Researcher: The target is a profilin, a small actin-binding protein, from a malvid plant. The site covers the helix and loops from the twenties into the thirties of its sequence, plus the neighbouring strands. The binder is an antibody Fv.

Target sequence: MLIAFLFHLFQFKADEITGIMNDFNEPGTLAPTGLYLGGTKYMVIQGEPGAVIRGKKGPGGVTVKKTSMALIIGIYDEPMTPGQCNMIVERLGDYLMEQGL

Starting design: VH: QVQLQESGPGLVKPSQTLSLSCTVSGGSISGPYDVWSWIRQYPGKGLEWIGYILYSGKTDYNPSLKSRITISQHTSENQFSLKLNSVTVADTAVYYCARSGSDYEEDSWKEIWGQGTMVTVSS VL: QSVLTQPPSASGSPGQSVTISCTGTSSDIGDDDFVSWYQHHPGKAPKLIISEFDIRPSGVPDRFSGSKSGNTASLTVSGLQAEDEAEYYCSSFAKDIYLVFGGGTKLTVL

Modelled complex:
């Protein structure tokens, strides 16, 4: 329930979320194709295989953290840095996993 | 620093199989987000992407060459290879291997190419 | 198969600027594609000099710059020096093919 609801946000298409989940199951599959969110393509930068996928497009980017029950997606642009986005998203994801989520 | 070096025969006869190896040093073929490619440059023409392999073993090939290509990884030797079947003079080219990607602890994109190896297809 | 179009040659005198174009379809150089530029001296490895249209990797002189307008990416080499004489290729990380290359431009420094 929770995972399916979060994946169907207005800006995110089902095939984009499927691509992300496939990469979590078989890390690296998005590297040669790109990570798409809301129709925007990001060049994949390695995060933590199976747990975190990171992408960039110019000065902006995305952090995707997988937990047991959810995907946590942060999309940033200037003035936020990649490190700030990674820290927020990944720490929230780690907290949820500690709670069994 | 990661370095790549192509090796294989410089001369191959028509109809034979071209076999090349790319040896990786200063790093390993272990990052799932790295894309390991073969690219060639035909004399007097531009560059042509041949195909890639991922650490998982997943491959994809240029459609114009797909029926003749096999790319394989040999992780215990820190190598990946290209086989191109049924070569003709049109396959005479400089062949490059390349790594594209980033390391886990770095937020930067990297591309590293070998120096290339000339392969001539001639009787 | 998609092909990026580059002029086959370009030239300039030392100290001048030269711009090399790379034109594709909207599927090869569109809003969701990333263009790179490579400098290639014969007998050596191609060297990435521009990524993502205008990002210079560390160690690349700032006289190399990139830009995009519509379906055309451009590489500008300012303050030309003799060692800039090389072949220059554009590539695109496109939707349907991992890498699409241009035909290359031979830059001659007069």
């Amino acid at each position: 329930m929770l995972i399916a609801f979060l994946f169907h946000l207005f800006q995110f298409k089902a095939d984009e979320i499927t691509g992300i989940m496939n990469d979590f199951n078989e890390p690296g599959t998005l590297a040669p194709t790109g990570l798409y969110l809301g129709g925007t393509k990001y060049m994949v930068i390695q995060g933590e295989p199976g747990a975190v996928i990171r992408g960039k497009k110019g000065p902006g980017g995305v952090t995707v953290k997988k937990t047991s029950m959810a995907l946590i997606i942060g999309i940033y642009d200037e003035p936020m840095t990649p490190g700030q986005c990674n820290m927020i998203v990944e720490r929230l994801g780690d907290y949820l996993m500690e709670q069994g989520l | 620093q990661v370095q790549l070096q192509e090796s294989g025969p410089g001369l191959v006869k028509p109809s034979q199989t071209l076999s090349l190896s790319c040896t990786v040093s200063g790093g390993s073929i272990s990052g799932p987000y790295d894309v390991w490619s073969w690219i060639r440059q035909y004399p007097g023409k531009g560059l042509e992407w041949i195909g890639y392999i991922l650490y998982s073993g997943k491959t994809d090939y240029n459609p114009s060459l797909k029926s003749r290509i096999t790319i394989s990884q040999h992780t215990s030797e820190n190598q990946f290879s290209l086989k191109l079947n049924s070569v003709t003079v049109a396959d005479t080219a400089v062949y490059y291997c390349a790594r594209s990607g980033s390391d886990y602890e770095e937020d930067s994109w990297k591309e590293i190419w070998g120096q290339g190896t000339m392969v001539t297809v001639s009787s | 198969q998609s092909v990026l179009t580059q002029p086959p040659s370009a030239s300039g005198s030392p100290g001048q600027s030269v711009t090399i174009s790379c034109t594709g379809t909207s599927s090869d150089i569109g809003d969701d594609d990333f263009v790179s530029w490579y400098q290639h001296h014969p007998g050596k490895a191609p060297k990435l000099i521009i990524s993502e249209f205008d990002i210079r990797p560390s160690g690349v002189p700032d006289r190399f710059s990139g830009s995009k307008s519509g379906n055309t990416a451009s590489l500008t080499v300012s303050g030309l020096q003799a060692e800039d004489e090389a072949e220059y290729y554009c590539s695109s990380f496109a939707k349907d093919i991992y890498l699409v290359f241009g035909g290359g431009t031979k830059l001659t420094v007069l």

Modeller: Every structure and binding outcome here is computed, with nothing measured. H: and L: mark the binder's heavy and light chains, and unprefixed residues are the target's. Numbering is sequential along each chain. Each round is compared with the current lead, initially the starting design.

Researcher: In CDR-L3, L:F93 lies against P32, T33, G34 and K41, with its backbone hydrogen-bonded to K41, while L:Y98 rests on P32. Would L:F93H + L:Y98I be a gain or a loss for binding?

Modeller: A large predicted loss. Isoleucine still reaches P32, but histidine only grazes K41. The smaller, more polar ring probably covers this patch poorly, though either edit could contribute.

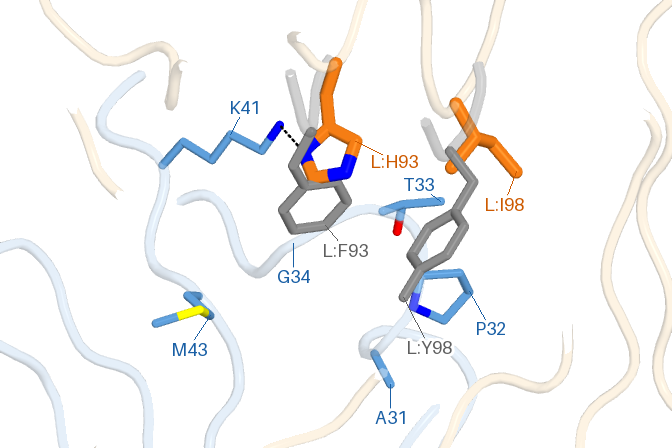
L:F93H + L:Y98I near P32, T33, G34 and K41, with old side chains gray, new ones orange and target residues blue. Here and below, any dashes link polar atoms that lie close in one sampled model; the text goes by what most predictions agree on, which may be fewer bonds.

Researcher: Is the variant with L:F93S alone, replacing that same ring, a stronger binder?

Modeller: No, it is predicted to be weaker. Serine loses P32, T33 and G34 and only brushes K41. This isolates the position and suggests that the broad nonpolar ring matters.

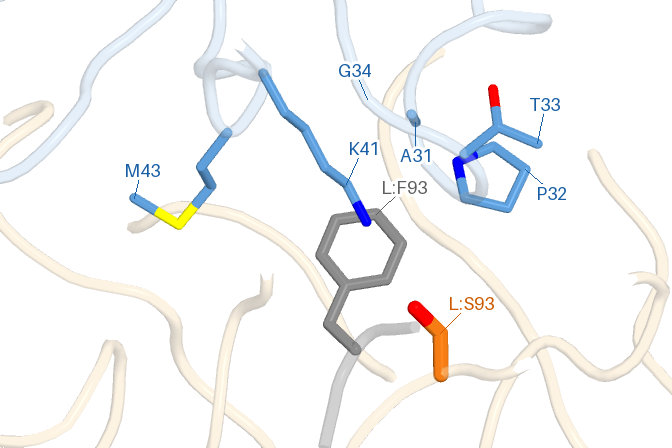
L:F93S near P32, T33, G34 and K41.

Researcher: H:D107 in CDR-H3 just grazes I45, and the backbone of L:D31 in CDR-L1 hydrogen-bonds to K57. Any binding benefit from H:D107N + L:D31R?

Modeller: None, the pair is a predicted liability. Asparagine makes only glancing contacts, and arginine skims Y36 without the K57 bond, although L:D33 gains a salt bridge to K41. Added positive charge may be unwelcome near these lysines, but the edits aren't separated.

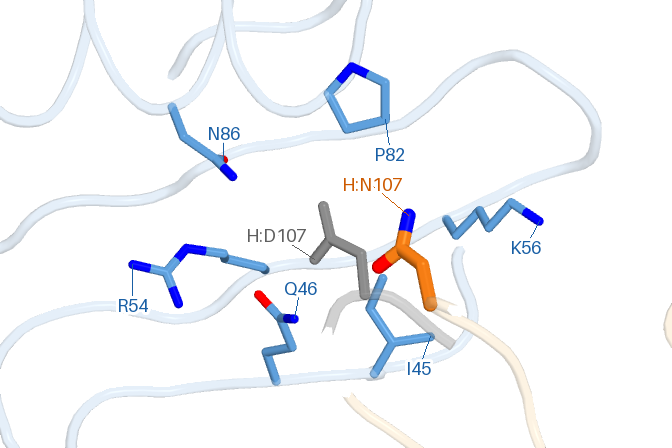
H:D107N near I45, Q46, K56 and P82.

Researcher: H:P32 in CDR-H1 sits against P27 and P49. Is H:P32T expected to keep, gain or lose binding?

Modeller: Likely to keep it. Threonine touches both prolines too, so the binder's rigid proline ring seems dispensable.

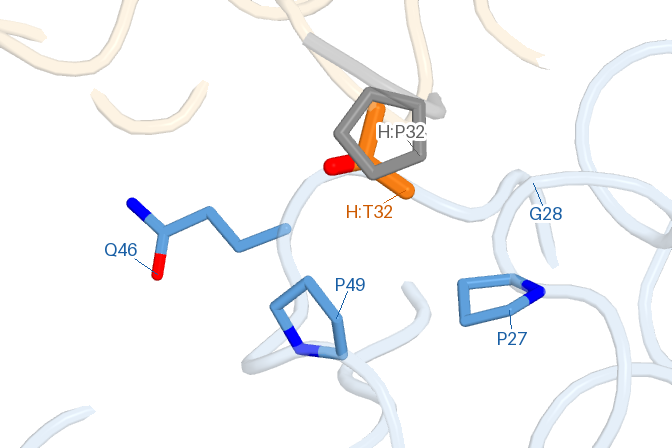
H:P32T near P27 and P49.

Researcher: L:F93 covers P32 through G34 and K41, while L:K95 lightly touches Y36 and K41. Would L:F93E + L:K95V be a gain or a loss?

Modeller: A loss, as modelled. Glutamate forms a salt bridge with K41 but abandons the rest of the patch, and valine has no steady contact. An exposed charge pair probably can't replace the ring's packing, though valine may share the blame.

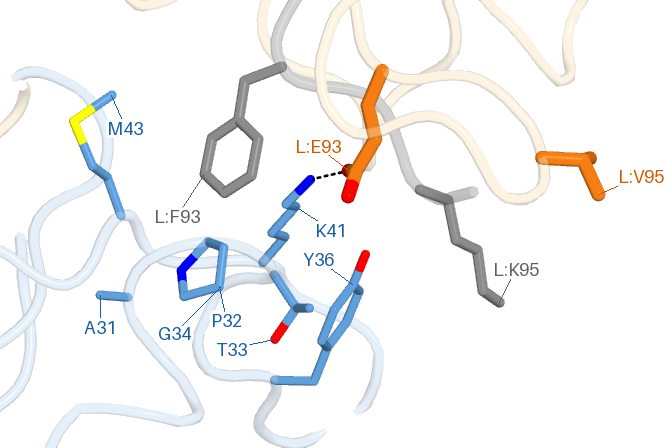
L:F93E + L:K95V near P32, G34, Y36 and K41.

Researcher: H:P32 touches P27 and P49, and L:D32 in CDR-L1 leans on K41 and forms a salt bridge with K57. Is H:P32Y + L:D32E a stronger binder?

Modeller: Yes, predicted stronger, and it becomes the current lead. Tyrosine keeps both proline contacts. Glutamate keeps the salt bridge, touches T40 and hydrogen-bonds to the K41 backbone. Its longer reach could help, as could an aromatic face against prolines, but neither edit can take the credit alone.

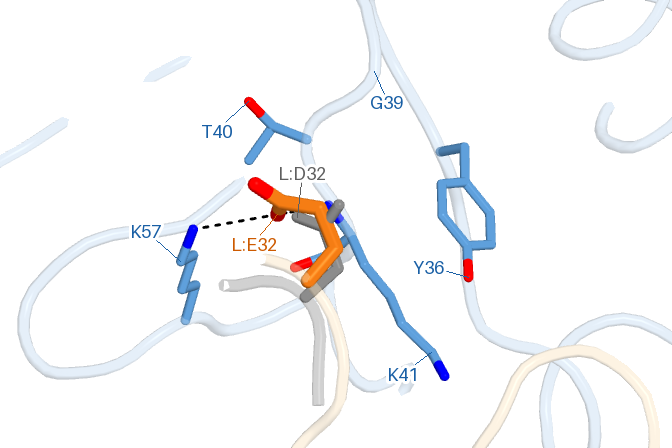
L:D32E near T40, K41 and K57.

Researcher: In this lead, H:D107 skims I45, Q46, K56 and P82. Any benefit from H:D107Y?

Modeller: Yes, a predicted benefit, and the edit is carried forward. Tyrosine settles against I45, Q46 and P82. A large ring apparently fills a partly nonpolar space that the short, charged aspartate leaves open.

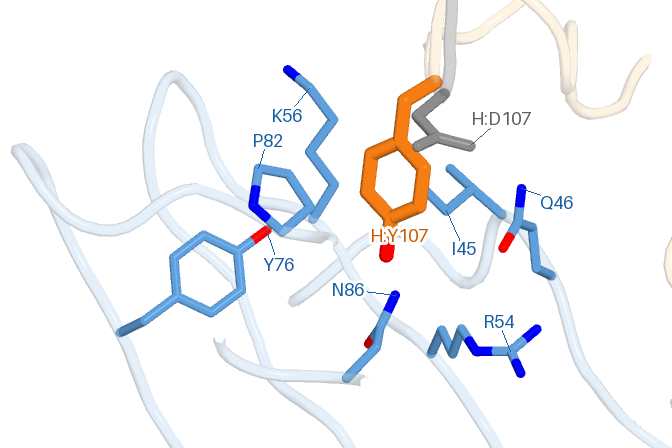
H:D107Y near I45, Q46, K56 and P82.

Researcher: H:Y107 now holds that space, and H:S102, also in CDR-H3, touches I45 and hydrogen-bonds to its backbone. Should H:S102L + H:Y107L keep, gain or lose binding?

Modeller: Likely to lose binding. H:L102 contacts M43 and I45 but has no hydroxyl for the bond, and H:L107 only grazes I45, K56 and P82. Either change could be costly, and nonpolar character alone seems insufficient.

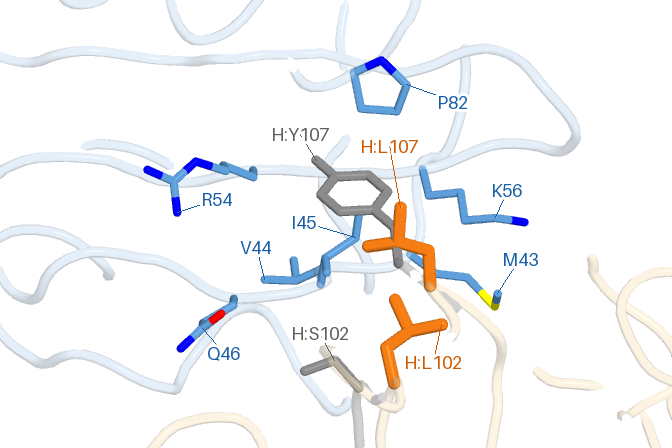
H:S102L + H:Y107L near M43, I45, Q46 and P82.

Researcher: H:Y32 rests on P27 and P49, and L:F34 in CDR-L1 lies across K41, M43 and K57. Would H:Y32F + L:F34M be a gain or a loss?

Modeller: A predicted loss. H:F32 keeps both prolines, but methionine retains only K41, and the salt bridges from L:E32 to K57 and L:E52 to K56 disappear. That points toward L:F34M, whose flexible chain may support this region less well than a ring, though it isn't tested alone.

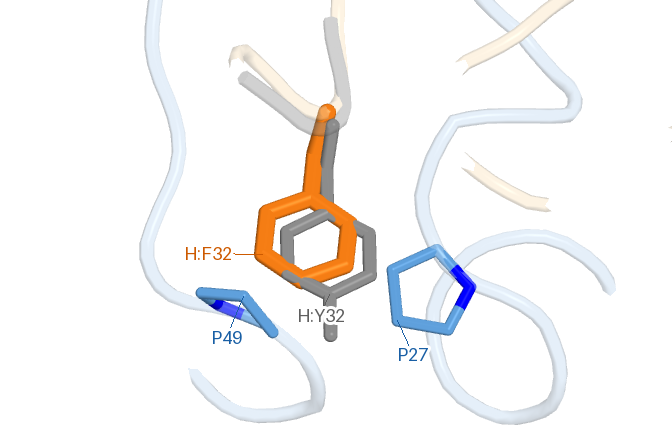
H:Y32F near P27 and P49.

Researcher: H:Y104 in CDR-H3 lies against Q46. Is H:Y104F a stronger binder?

Modeller: No, it is predicted to bind about as well, so the current lead stays. Phenylalanine makes the same contact, suggesting the hydroxyl adds little.

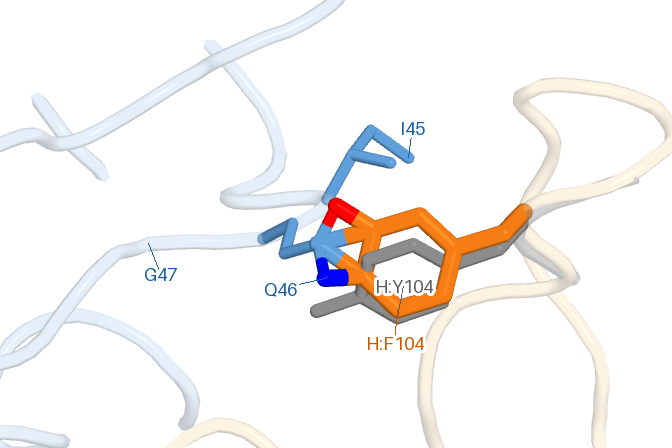
H:Y104F near I45, Q46 and G47.

Researcher: H:S100 in CDR-H3 has no steady contact with the target. Any benefit from H:S100R?

Modeller: Yes, a predicted benefit, giving a new current lead. Arginine hydrogen-bonds to the A31 backbone and lies along M43, while H:Y107 gains a hydrogen bond to N86. The long side chain probably spans a gap that serine cannot, outweighing the loss of the salt bridge between L:E52 and K56.

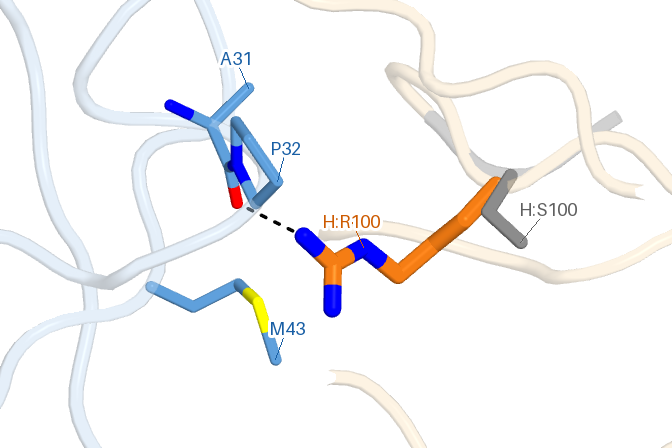
H:S100R near A31, P32 and M43.

Researcher: H:K58 in CDR-H2 just brushes E26 and T29. Is H:K58R expected to keep, gain or lose binding?

Modeller: Likely to keep it, and it isn't adopted. Arginine forms a salt bridge with E26, but competition from water may leave that pairing little net value.

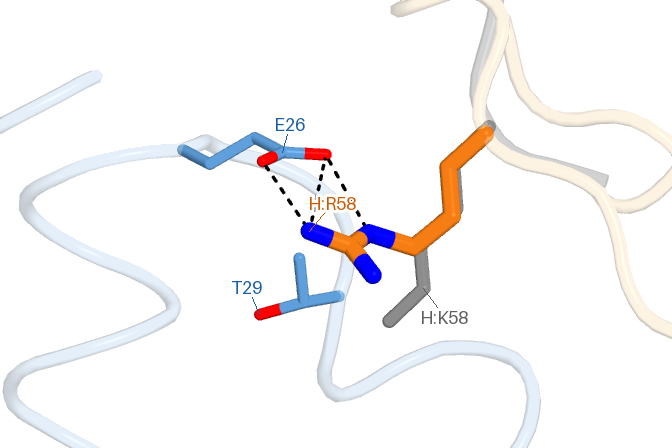
H:K58R near E26 and T29.

Researcher: L:E32 bonds to the K41 backbone and pairs with K57. Would reverting it with L:E32D be a gain or a loss?

Modeller: Neither, by prediction. Aspartate loses both interactions and only skims Y36, G39, T40 and K41. Those bonds seem dispensable in this lead, which cautions against crediting glutamate for the earlier paired gain.

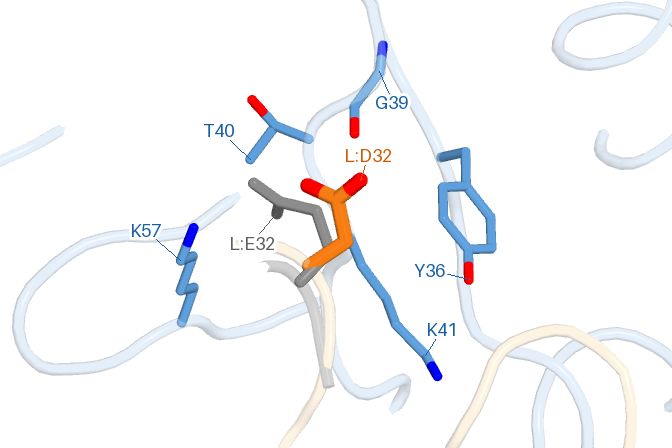
L:E32D near Y36, T40, K41 and K57.

Researcher: The lead still has L:E32 bonded to K41 and K57, with L:K95 grazing Y36 and K41. Is L:E32S + L:K95L a stronger binder?

Modeller: No, its modelled binding is about the same. Serine makes no steady contact and leucine only brushes Y36. The neighbouring L:D33 takes over the K57 salt bridge, so this acidic loop may have partners to spare.

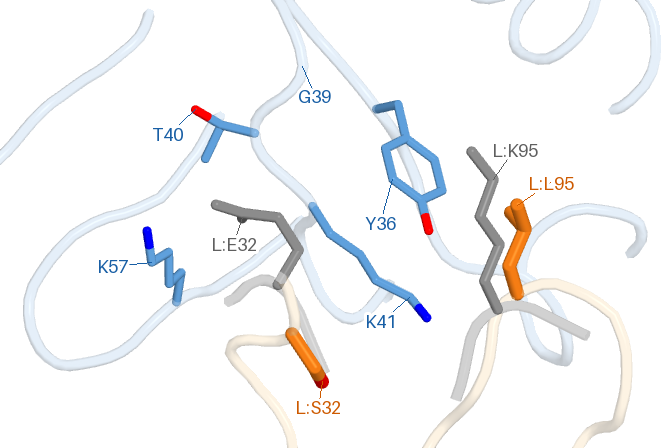
L:E32S + L:K95L near Y36, K41 and K57.

Researcher: Back to H:Y32, against P27 and P49. Any benefit from H:Y32H?

Modeller: No benefit and no harm are predicted. Histidine touches both prolines, so a smaller, more polar ring seems adequate.

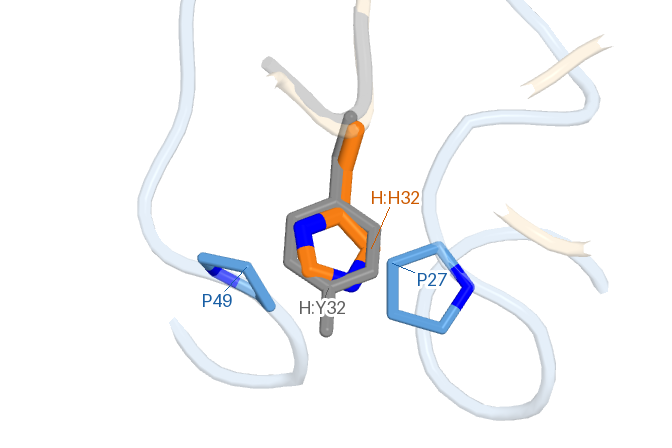
H:Y32H near P27 and P49.

Researcher: H:S56 in CDR-H2 lightly touches E26 and P27. Should H:S56H keep, gain or lose binding?

Modeller: Likely to keep it. Histidine rests on E26 and hydrogen-bonds to it, and H:Y55 gains contact with P27. As with H:K58R, engaging this loop more closely seems to bring little, and the current lead stays.

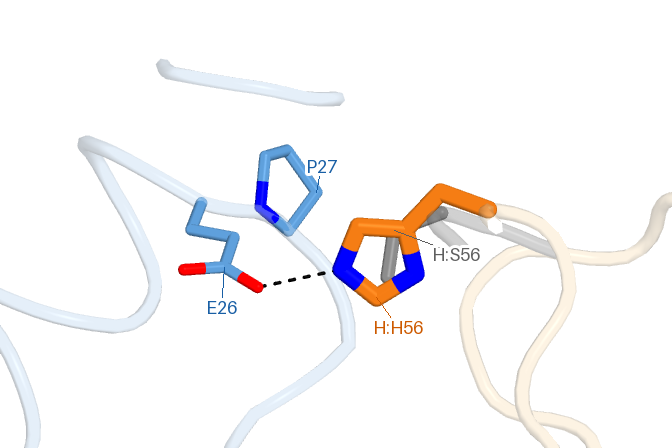
H:S56H near E26 and P27.

Researcher: Would H:Y32K, replacing the ring against P27 and P49 with a charged chain, be a gain or a loss?

Modeller: Neither is predicted. Lysine contacts both prolines, presumably through its hydrocarbon stem, while H:Y33 shifts toward them. The position appears permissive, so the contacts leave the earlier gain from H:P32Y + L:D32E unexplained.

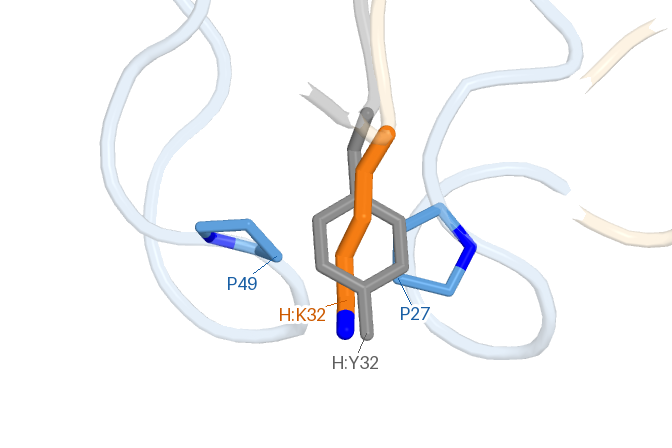
H:Y32K near P27 and P49.

Researcher: Which design is best overall?

Modeller: The one carrying H:P32Y + L:D32E + H:D107Y + H:S100R. It is predicted to bind far better than the start, with a confidently modelled interface.

Final design: VH: QVQLQESGPGLVKPSQTLSLSCTVSGGSISGYYDVWSWIRQYPGKGLEWIGYILYSGKTDYNPSLKSRITISQHTSENQFSLKLNSVTVADTAVYYCARRGSDYEEYSWKEIWGQGTMVTVSS VL: QSVLTQPPSASGSPGQSVTISCTGTSSDIGDEDFVSWYQHHPGKAPKLIISEFDIRPSGVPDRFSGSKSGNTASLTVSGLQAEDEAEYYCSSFAKDIYLVFGGGTKLTVL

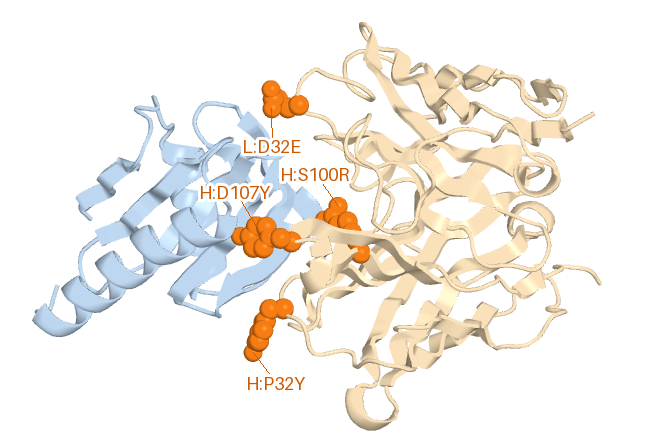
The whole final complex, with the target pale blue, the binder pale orange and side chains that differ from the start as orange spheres.

Researcher: What does this target want from a binder?

Modeller: The predictions favor broad rings over its partly nonpolar patches: phenylalanine at L:93 across P32 through G34 and K41, and tyrosine at H:107 against I45, Q46 and P82. They also favor arginine at H:100, long enough to reach M43 and the A31 backbone. The evidence for keeping L:F34 over K41, M43 and K57, and H:S102 bonded to the target's backbone, comes only from paired edits.

H:Y33, hydrogen-bonded to D23, H:W109 on M43 and I45, and H:V35, H:Y52 and H:L54 around P32 also carry the modelled interface, though none is varied. H:32 and L:32 accept varied side chains, H:104 accepts phenylalanine as well as tyrosine, and extra bonds to E26 bring no clear predicted gain. Above all, the predictions argue against trading the central aromatic rings for smaller, polar or flexible side chains, even when a new salt bridge comes in exchange.